Side-chain swaps in a minibinder for an HscB homolog

The starting design is a 75-residue helical minibinder that lies across several helices of its target, a co-chaperone protein HscB homolog from Chromatiales. The structures and outcomes here all come from computation, with no assay behind them.

Target: MDFKQNYFELFGLPEAFELDLKLLSARYQELQKTFHPDRFASASERERRISLQQAAQVNAAFQTLKDPLARARYLLELRGAVTNDEATTIRDPEFLEQQMGLREELAEIKLGDDPMAALMRFMKQLDQRVKDCVEQLKQDFARGDEAALLRAQTAVHQLQFLYRLRQEAEALEEALI

Starting design: MSDRIKLIFKIRQLIKEVYLSDMEFVEDFFRVYIGVEDEETVIEMFETGEANGLIWKLGEKMTNEELEELLKELQ

Computed backbone of the complex, before any changes:
């Protein structure tokens, strides 16, 4: 009997990119109470191990579904799509040029007159680009055909770059403190 | 100057840490300090990343004393 639920089933949510995140939060909190240590104080060692494994799965599922990038990658996996990071990298030359330009802009911020103000403007630009990618993912998963899932894979790669760049921007922000 | 930036950064990180895991707290923060009363709007702001900028803007308008008091409440 293989009853491994996918993460959407675990929370009783539809398998979709657009989620009711308030409902996700409520379902997560409810499941957290289910695996609270007090409920297993008098349980057998085996029951405690199973409970700990379930708690870890609930947390992993929550961390995946709450984040648009992780959620999109998970949905692609469920739909049988795979990322071709290794062998065949499909590169949009315009996107690659944008990547280089954004990295250069970030690198030059600490050299300017007011690095924190420039960094805040840069991060606002990143937020808009993340929003655009998320909107593209909403449209692609709503269509769900083969062409749309290929576009979703591309949007996931773009979003992944933006997340890495945001992490770099946040590291610079911390260094400016 | 440096203390101010540290205070704003800390406040933002604390709110981000509890996003979705303690939404009552996050929604109360946005209602009281940002003026956003709609729960769905708060969630949309976090999903797009807009929430970070709003917290930063709040910090730019507050005095160091107000930022210290806010940080104390959040901890």
């Amino acid at each position: 009997m293989d009853f491994k639920q996918n993460y959407f089933e675990l929370f009783g949510l539809p398998e979709a990119f657009e989620l009711d995140l308030k409902l996700l939060s409520a379902r997560y909190q409810e499941l957290q109470k289910t695996f609270h240590p007090d409920r297993f104080a008098s349980a057998s060692e085996r029951e405690r191990r199973i409970s700990l494994q379930q708690a870890a799965q609930v947390n992993a599922a929550f961390q995946t579904l709450k984040d648009p990038l992780a959620r999109a990658r998970y949905l692609l996996e469920l739909r049988g799509a795979v990322t071709n990071d290794e062998a065949t990298t499909i590169r949009d030359p315009e996107f690659l040029e944008q990547q280089m330009g954004l990295r250069e802009e970030l690198a030059e911020i600490k050299l300017g007159d007011d690095p924190m103000a420039a960094l805040m403007r840069f991060m606002k630009q990143l937020d808009q680009r993340v929003k655009d990618c998320v909107e593209q993912l909403k449209q692609d998963f709503a269509r769900g055909d083969e062409a749309a899932l290929l576009r979703a894979q591309t949007a996931v790669h773009q979003l992944q770059f933006l997340y890495r760049l945001r992490q770099e921007a946040e590291a610079l922000e911390e260094a400016l403190i | 100057m440096s203390d101010r930036i540290k205070l704003i950064f800390k406040i933002r990180q604390l709110i981000k840490e509890v996003y979705l895991s303690d939404m009552e707290f996050v929604e109360d923060f946005f209602r009281v300090y940002i003026g956003v009363e709609d729960e769905e709007t708060v969630i949309e702001m976090f999903e797009t990343g807009e929430a970070n900028g709003l917290i930063w803007k709040l910090g730019e308008k507050m005095t160091n004393e107000e930022l210290e008091e806010l940080l104390k409440e959040l901890q």

The binder's first helix runs from the target's C-terminal end, around Glu173 and Ile177, to a patch formed by target Leu21, Phe62 and Lys66, where binder Leu20 rests. From the second and third helices, binder Glu27 and Glu39 both form salt bridges with target Lys22. On the fourth, binder Trp56 lies against target Met116 and Met120. This design is our first baseline, and each mutant is built on the baseline of the moment.

Next to the baseline, the mutant combining I5F and E47Y is predicted to bind worse. Binder Ile5 originally leans on target Ile177, and binder Glu47 on target Leu21 and Pro68. With aromatic rings at both sites, the mutant cannot be placed reliably. Crowding is plausible, but we cannot tell which swap is responsible.

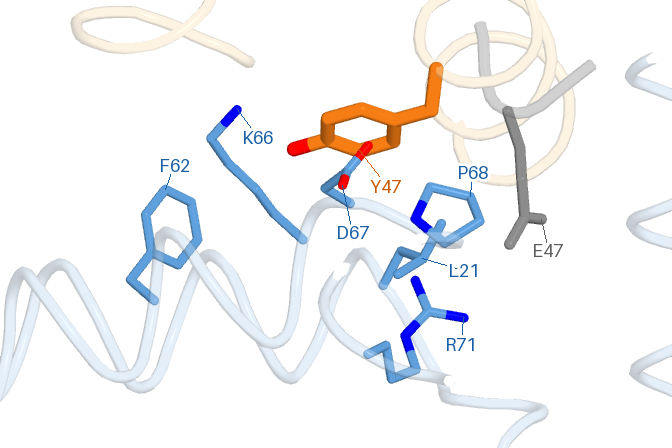
The E47Y swap near target Leu21, Pro68 and Arg71, with the old side chain in gray, the new one in orange and target residues in blue. Dashes in these pictures mark polar contacts in a single prediction; only those that persist from model to model count as bonds in the text.

The S21I mutant is set against the baseline, and its predicted binding is superior. Binder Ser21, in the first helix, offers a backbone hydrogen bond to target Gln29. Isoleucine keeps that bond and adds contact with target Tyr28 and Phe62, so the gain probably comes from covering aromatic surface that serine leaves unused. Binder Thr48 also picks up a backbone hydrogen bond with target Arg166. S21I joins the baseline.

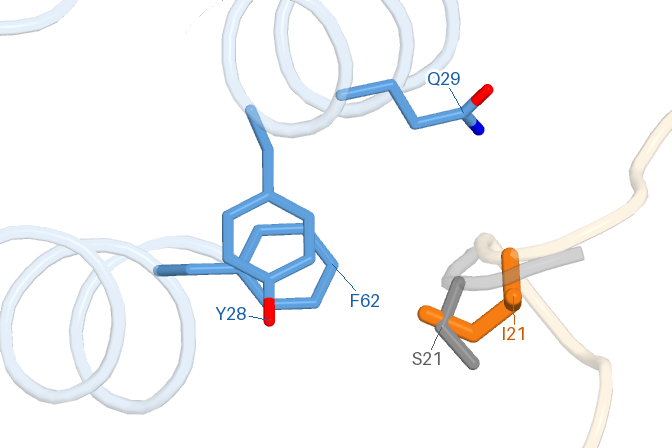
The S21I swap with target Tyr28, Gln29 and Phe62.

Modelled with the target, the Y19M mutant looks a much weaker binder. Tyr19, in the binder's first helix, only grazes target Leu21, yet with methionine the complex has no dependable arrangement. So slight a contact does not explain the loss.

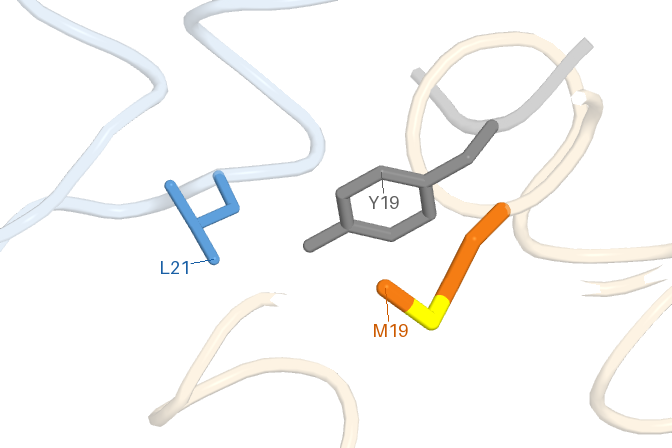
The Y19M swap beside target Leu21.

With E50Q, predicted affinity worsens. Glu50, in the binder's fourth helix, just brushes target Asp127, and glutamine brushes both Asp127 and Lys131. Elsewhere, binder Glu47 loses touch with target Leu21, and the Thr48 bond to target Arg166 disappears. Removing a negative charge near Lys131 may let this side of the binder shift.

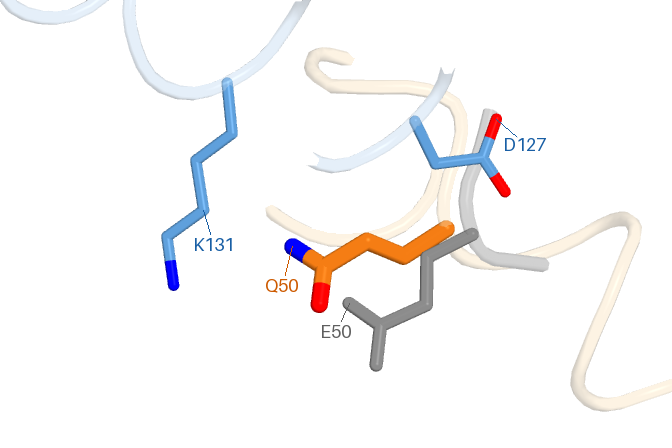
The E50Q swap with target Asp127 and Lys131.

Compared with the baseline, the L20Q mutant is predicted to bind far worse. Binder Leu20 nestles among target Leu21, Ser25, Phe62 and Lys66, with a backbone hydrogen bond to Ser25. Glutamine leaves the docking uncertain, presumably because a polar amide is a poor partner for this largely nonpolar patch.

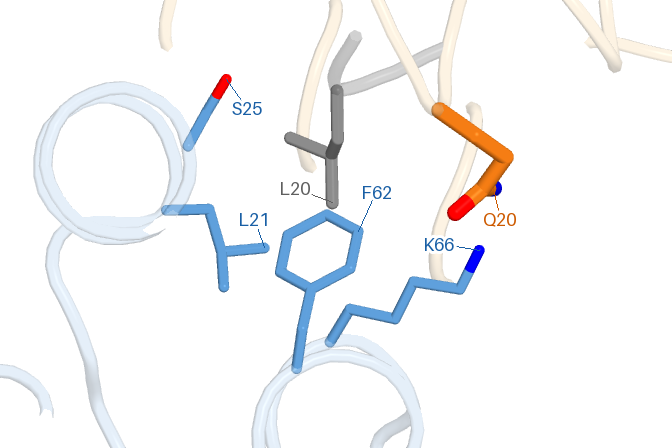
The L20Q swap, laid onto the earlier design's pose, with target Leu21, Ser25, Phe62 and Lys66.

When L20M is set against the baseline, its predicted binding is far inferior. Methionine replaces the same leucine contacts with no well-defined binding mode, although it is hydrophobic too. I infer that shape matters here as well, and that a slender, flexible chain fills the site poorly.

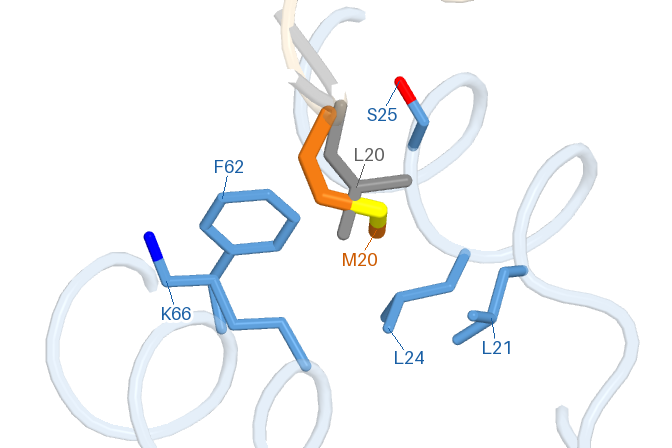
The L20M swap with target Leu21, Leu24, Ser25, Phe62 and Lys66.

The E39D mutant, modelled in the complex, appears to be a far weaker binder. Binder Glu39 lies against target Lys22 and forms a salt bridge with it. Aspartate keeps the charge but is one methylene shorter, and the binder's position becomes uncertain. The likely problem is reach.

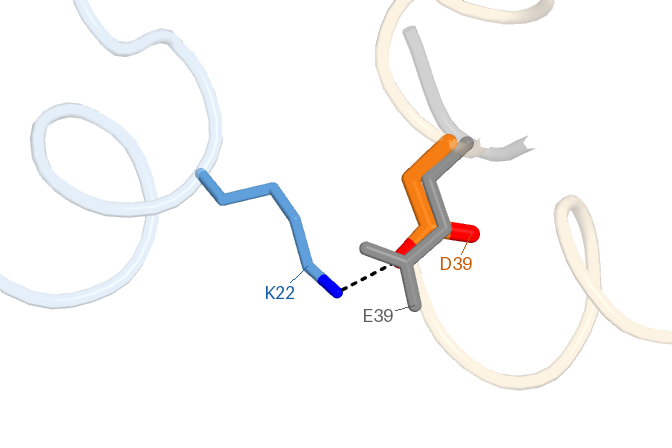
The E39D swap beside target Lys22.

For E27Q, predicted affinity falls. Binder Glu27 also pairs with target Lys22, whereas glutamine makes no lasting contact with the target. The swap seems to give up an interaction and supply nothing in its place.

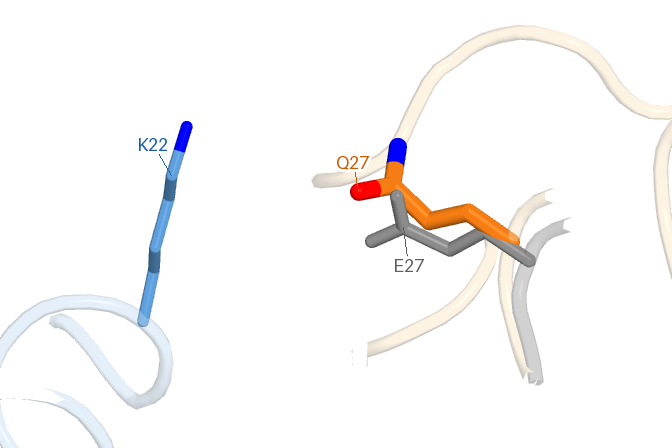
The E27Q swap beside target Lys22.

Next to the baseline, the mutant carrying F9Y and K57D is predicted to bind better. Binder Phe9 rests on target Glu173, Glu174 and Ile177, and tyrosine stays against Glu173 and Ile177. In the fourth helix, binder Lys57 has no stable partner on the target, while aspartate forms a salt bridge with target Lys124. Binder Met23 also settles against target Lys22. Turning a like charge into an opposite one is an attractive explanation, but neither swap is tested alone. Both enter the baseline.

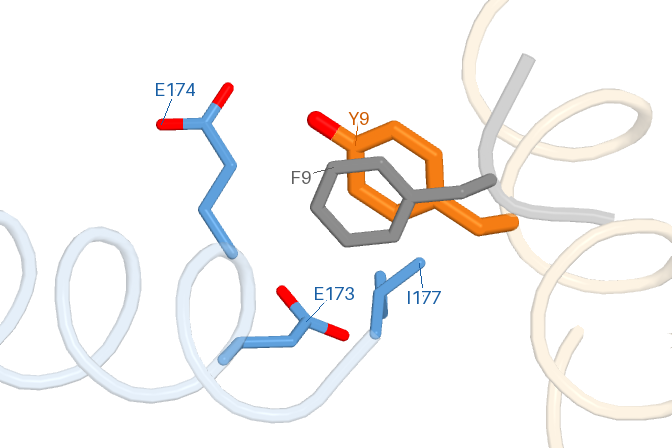
The F9Y swap with target Glu173, Glu174 and Ile177.

Set against this new baseline, the L20F mutant has superior predicted binding. Phenylalanine keeps the backbone bond to target Ser25 and the contacts with Phe62 and Lys66, though it gives up leucine's packing against target Leu21 and Ser25. Binder Met23 now covers that Leu21, and binder Glu50 gains a salt bridge with target Lys131. A broad, rigid ring may suit Phe62 and the aliphatic stem of Lys66 better than leucine, methionine or glutamine does. L20F is carried forward.

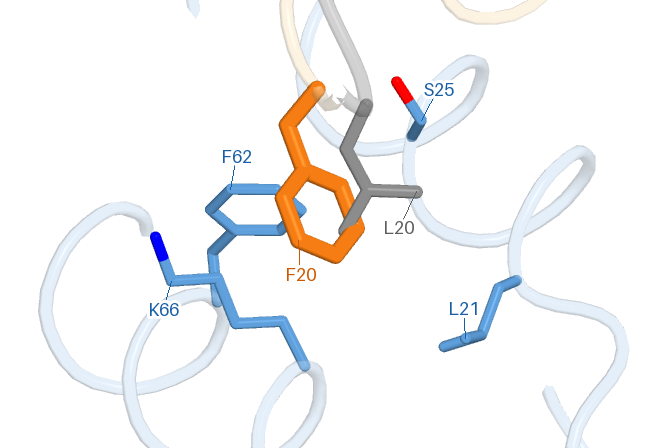
The L20F swap with target Leu21, Ser25, Phe62 and Lys66.

In the modelled complex, the E27F mutant looks a stronger binder. Binder Glu27 both touches target Lys22 and pairs with its charge, while phenylalanine keeps only the packing. Binder Glu24 takes up a salt bridge with that lysine, and binder Ile43 loses contact with it. A charge at position 27 is therefore dispensable, perhaps provided the replacement stays against the lysine, as the ring does and glutamine does not. E27F goes into the baseline.

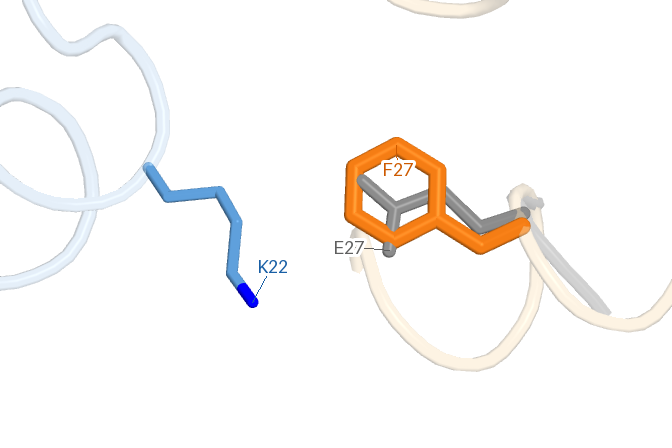
The E27F swap beside target Lys22.

With E39Q, predicted affinity is about the same. The salt bridge from binder Glu39 to target Lys22 becomes a hydrogen bond from a side chain of equal length. Taken with the aspartate result, on an earlier baseline, this suggests that reach matters more than charge. The baseline keeps Glu39.

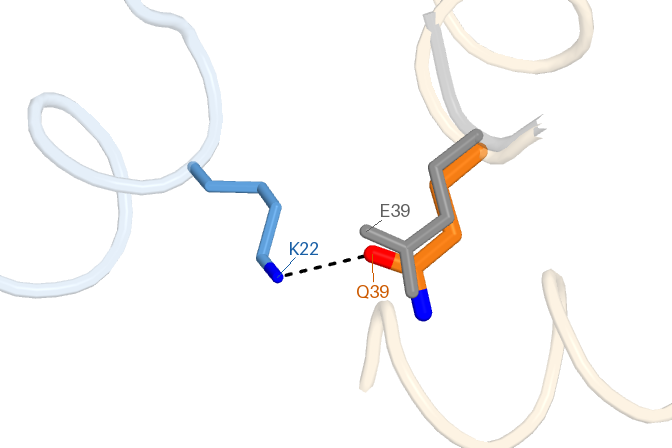
The E39Q swap beside target Lys22.

Relative to the baseline, the Y19I mutant is predicted to bind worse. Neither tyrosine nor isoleucine holds a contact with the target here, and binder Met23 even gains one with target Ser25, so the interface offers no clear reason. Since methionine also does poorly, the tyrosine may help support the binder's own fold.

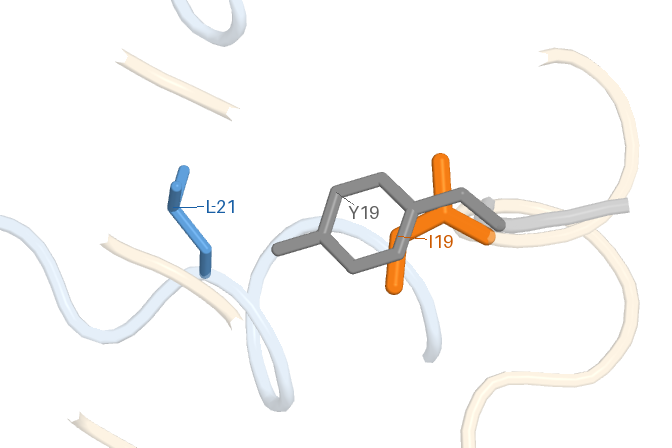
The Y19I swap near target Leu21.

The M23V mutant is compared with the baseline, and its predicted binding is inferior. Met23, in the binder's second helix, spans target Leu21 and Lys22, while valine only skims Lys22. Binder Phe20 also loses its backbone hydrogen bonds to target Ser25 and Gln29. The short, branched side chain probably cannot reach far enough to keep this region seated.

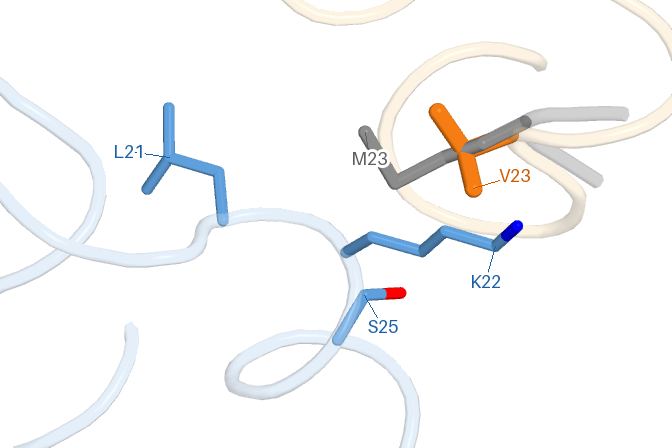
The M23V swap with target Leu21, Lys22 and Ser25.

Modelled with the target, the mutant combining R12K and E47H seems a much weaker binder. Lysine preserves the salt bridge that binder Arg12 makes with target Glu173. Histidine still touches target Leu21 and Pro68 but lacks the salt bridge from binder Glu47 to target Arg71. Binder Lys16 gains a pairing with target Glu170, while binder Glu44 ends up near the like charge of target Glu135. The lost bridge and that repulsion could both hurt, but the effects of the two swaps cannot be separated.

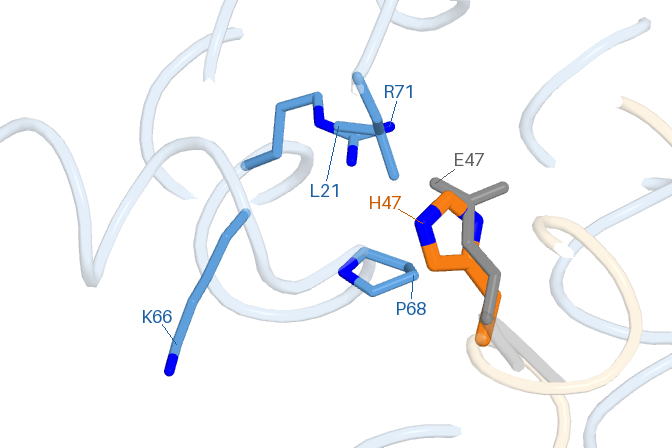
The E47H swap with target Leu21, Lys66, Pro68 and Arg71.

The best design overall carries F9Y, L20F, S21I, E27F and K57D. It is predicted to bind far better than the start, and its interface is modelled with confidence.

Final design: MSDRIKLIYKIRQLIKEVYFIDMEFVFDFFRVYIGVEDEETVIEMFETGEANGLIWDLGEKMTNEELEELLKELQ

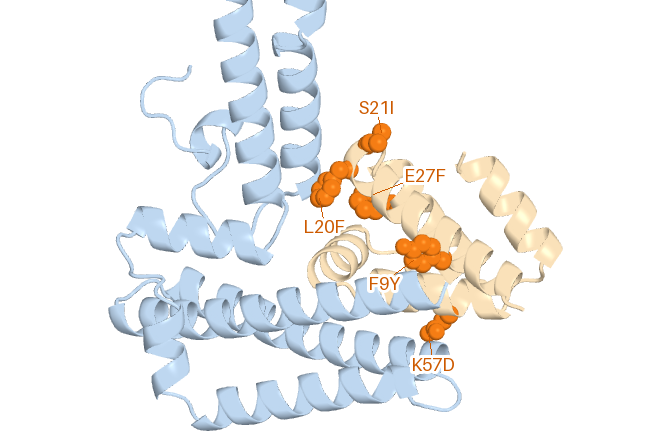
The final complex, with the target in pale blue, the binder in pale orange and the side chains that differ from the start as orange spheres.

For this target, the predictions favor well-shaped hydrophobic side chains around target Phe62: phenylalanine at binder position 20 and isoleucine at 21, with backbone hydrogen bonds to target Ser25 and Gln29. Around target Leu21 and Lys22, they favor a long methionine at binder position 23, a ring at 27, and glutamate or glutamine at 39. Further out, the preferred design sets binder Glu47, Glu50 and Asp57 against target Arg71, Lys131 and Lys124, and binder Arg12 against target Glu173. Binder Tyr9 lies on target Ile177 and Trp56 on target Met116 and Met120, although of these outer positions only 50 is tested alone.

The predictions argue against a polar or flexible replacement at binder position 20, shorter side chains at 23 or 39, and glutamine at 27 or 50. They also favor keeping Tyr19, however little it touches the target, and suggest caution with rings at 47, where both attempts lose in combination with another swap.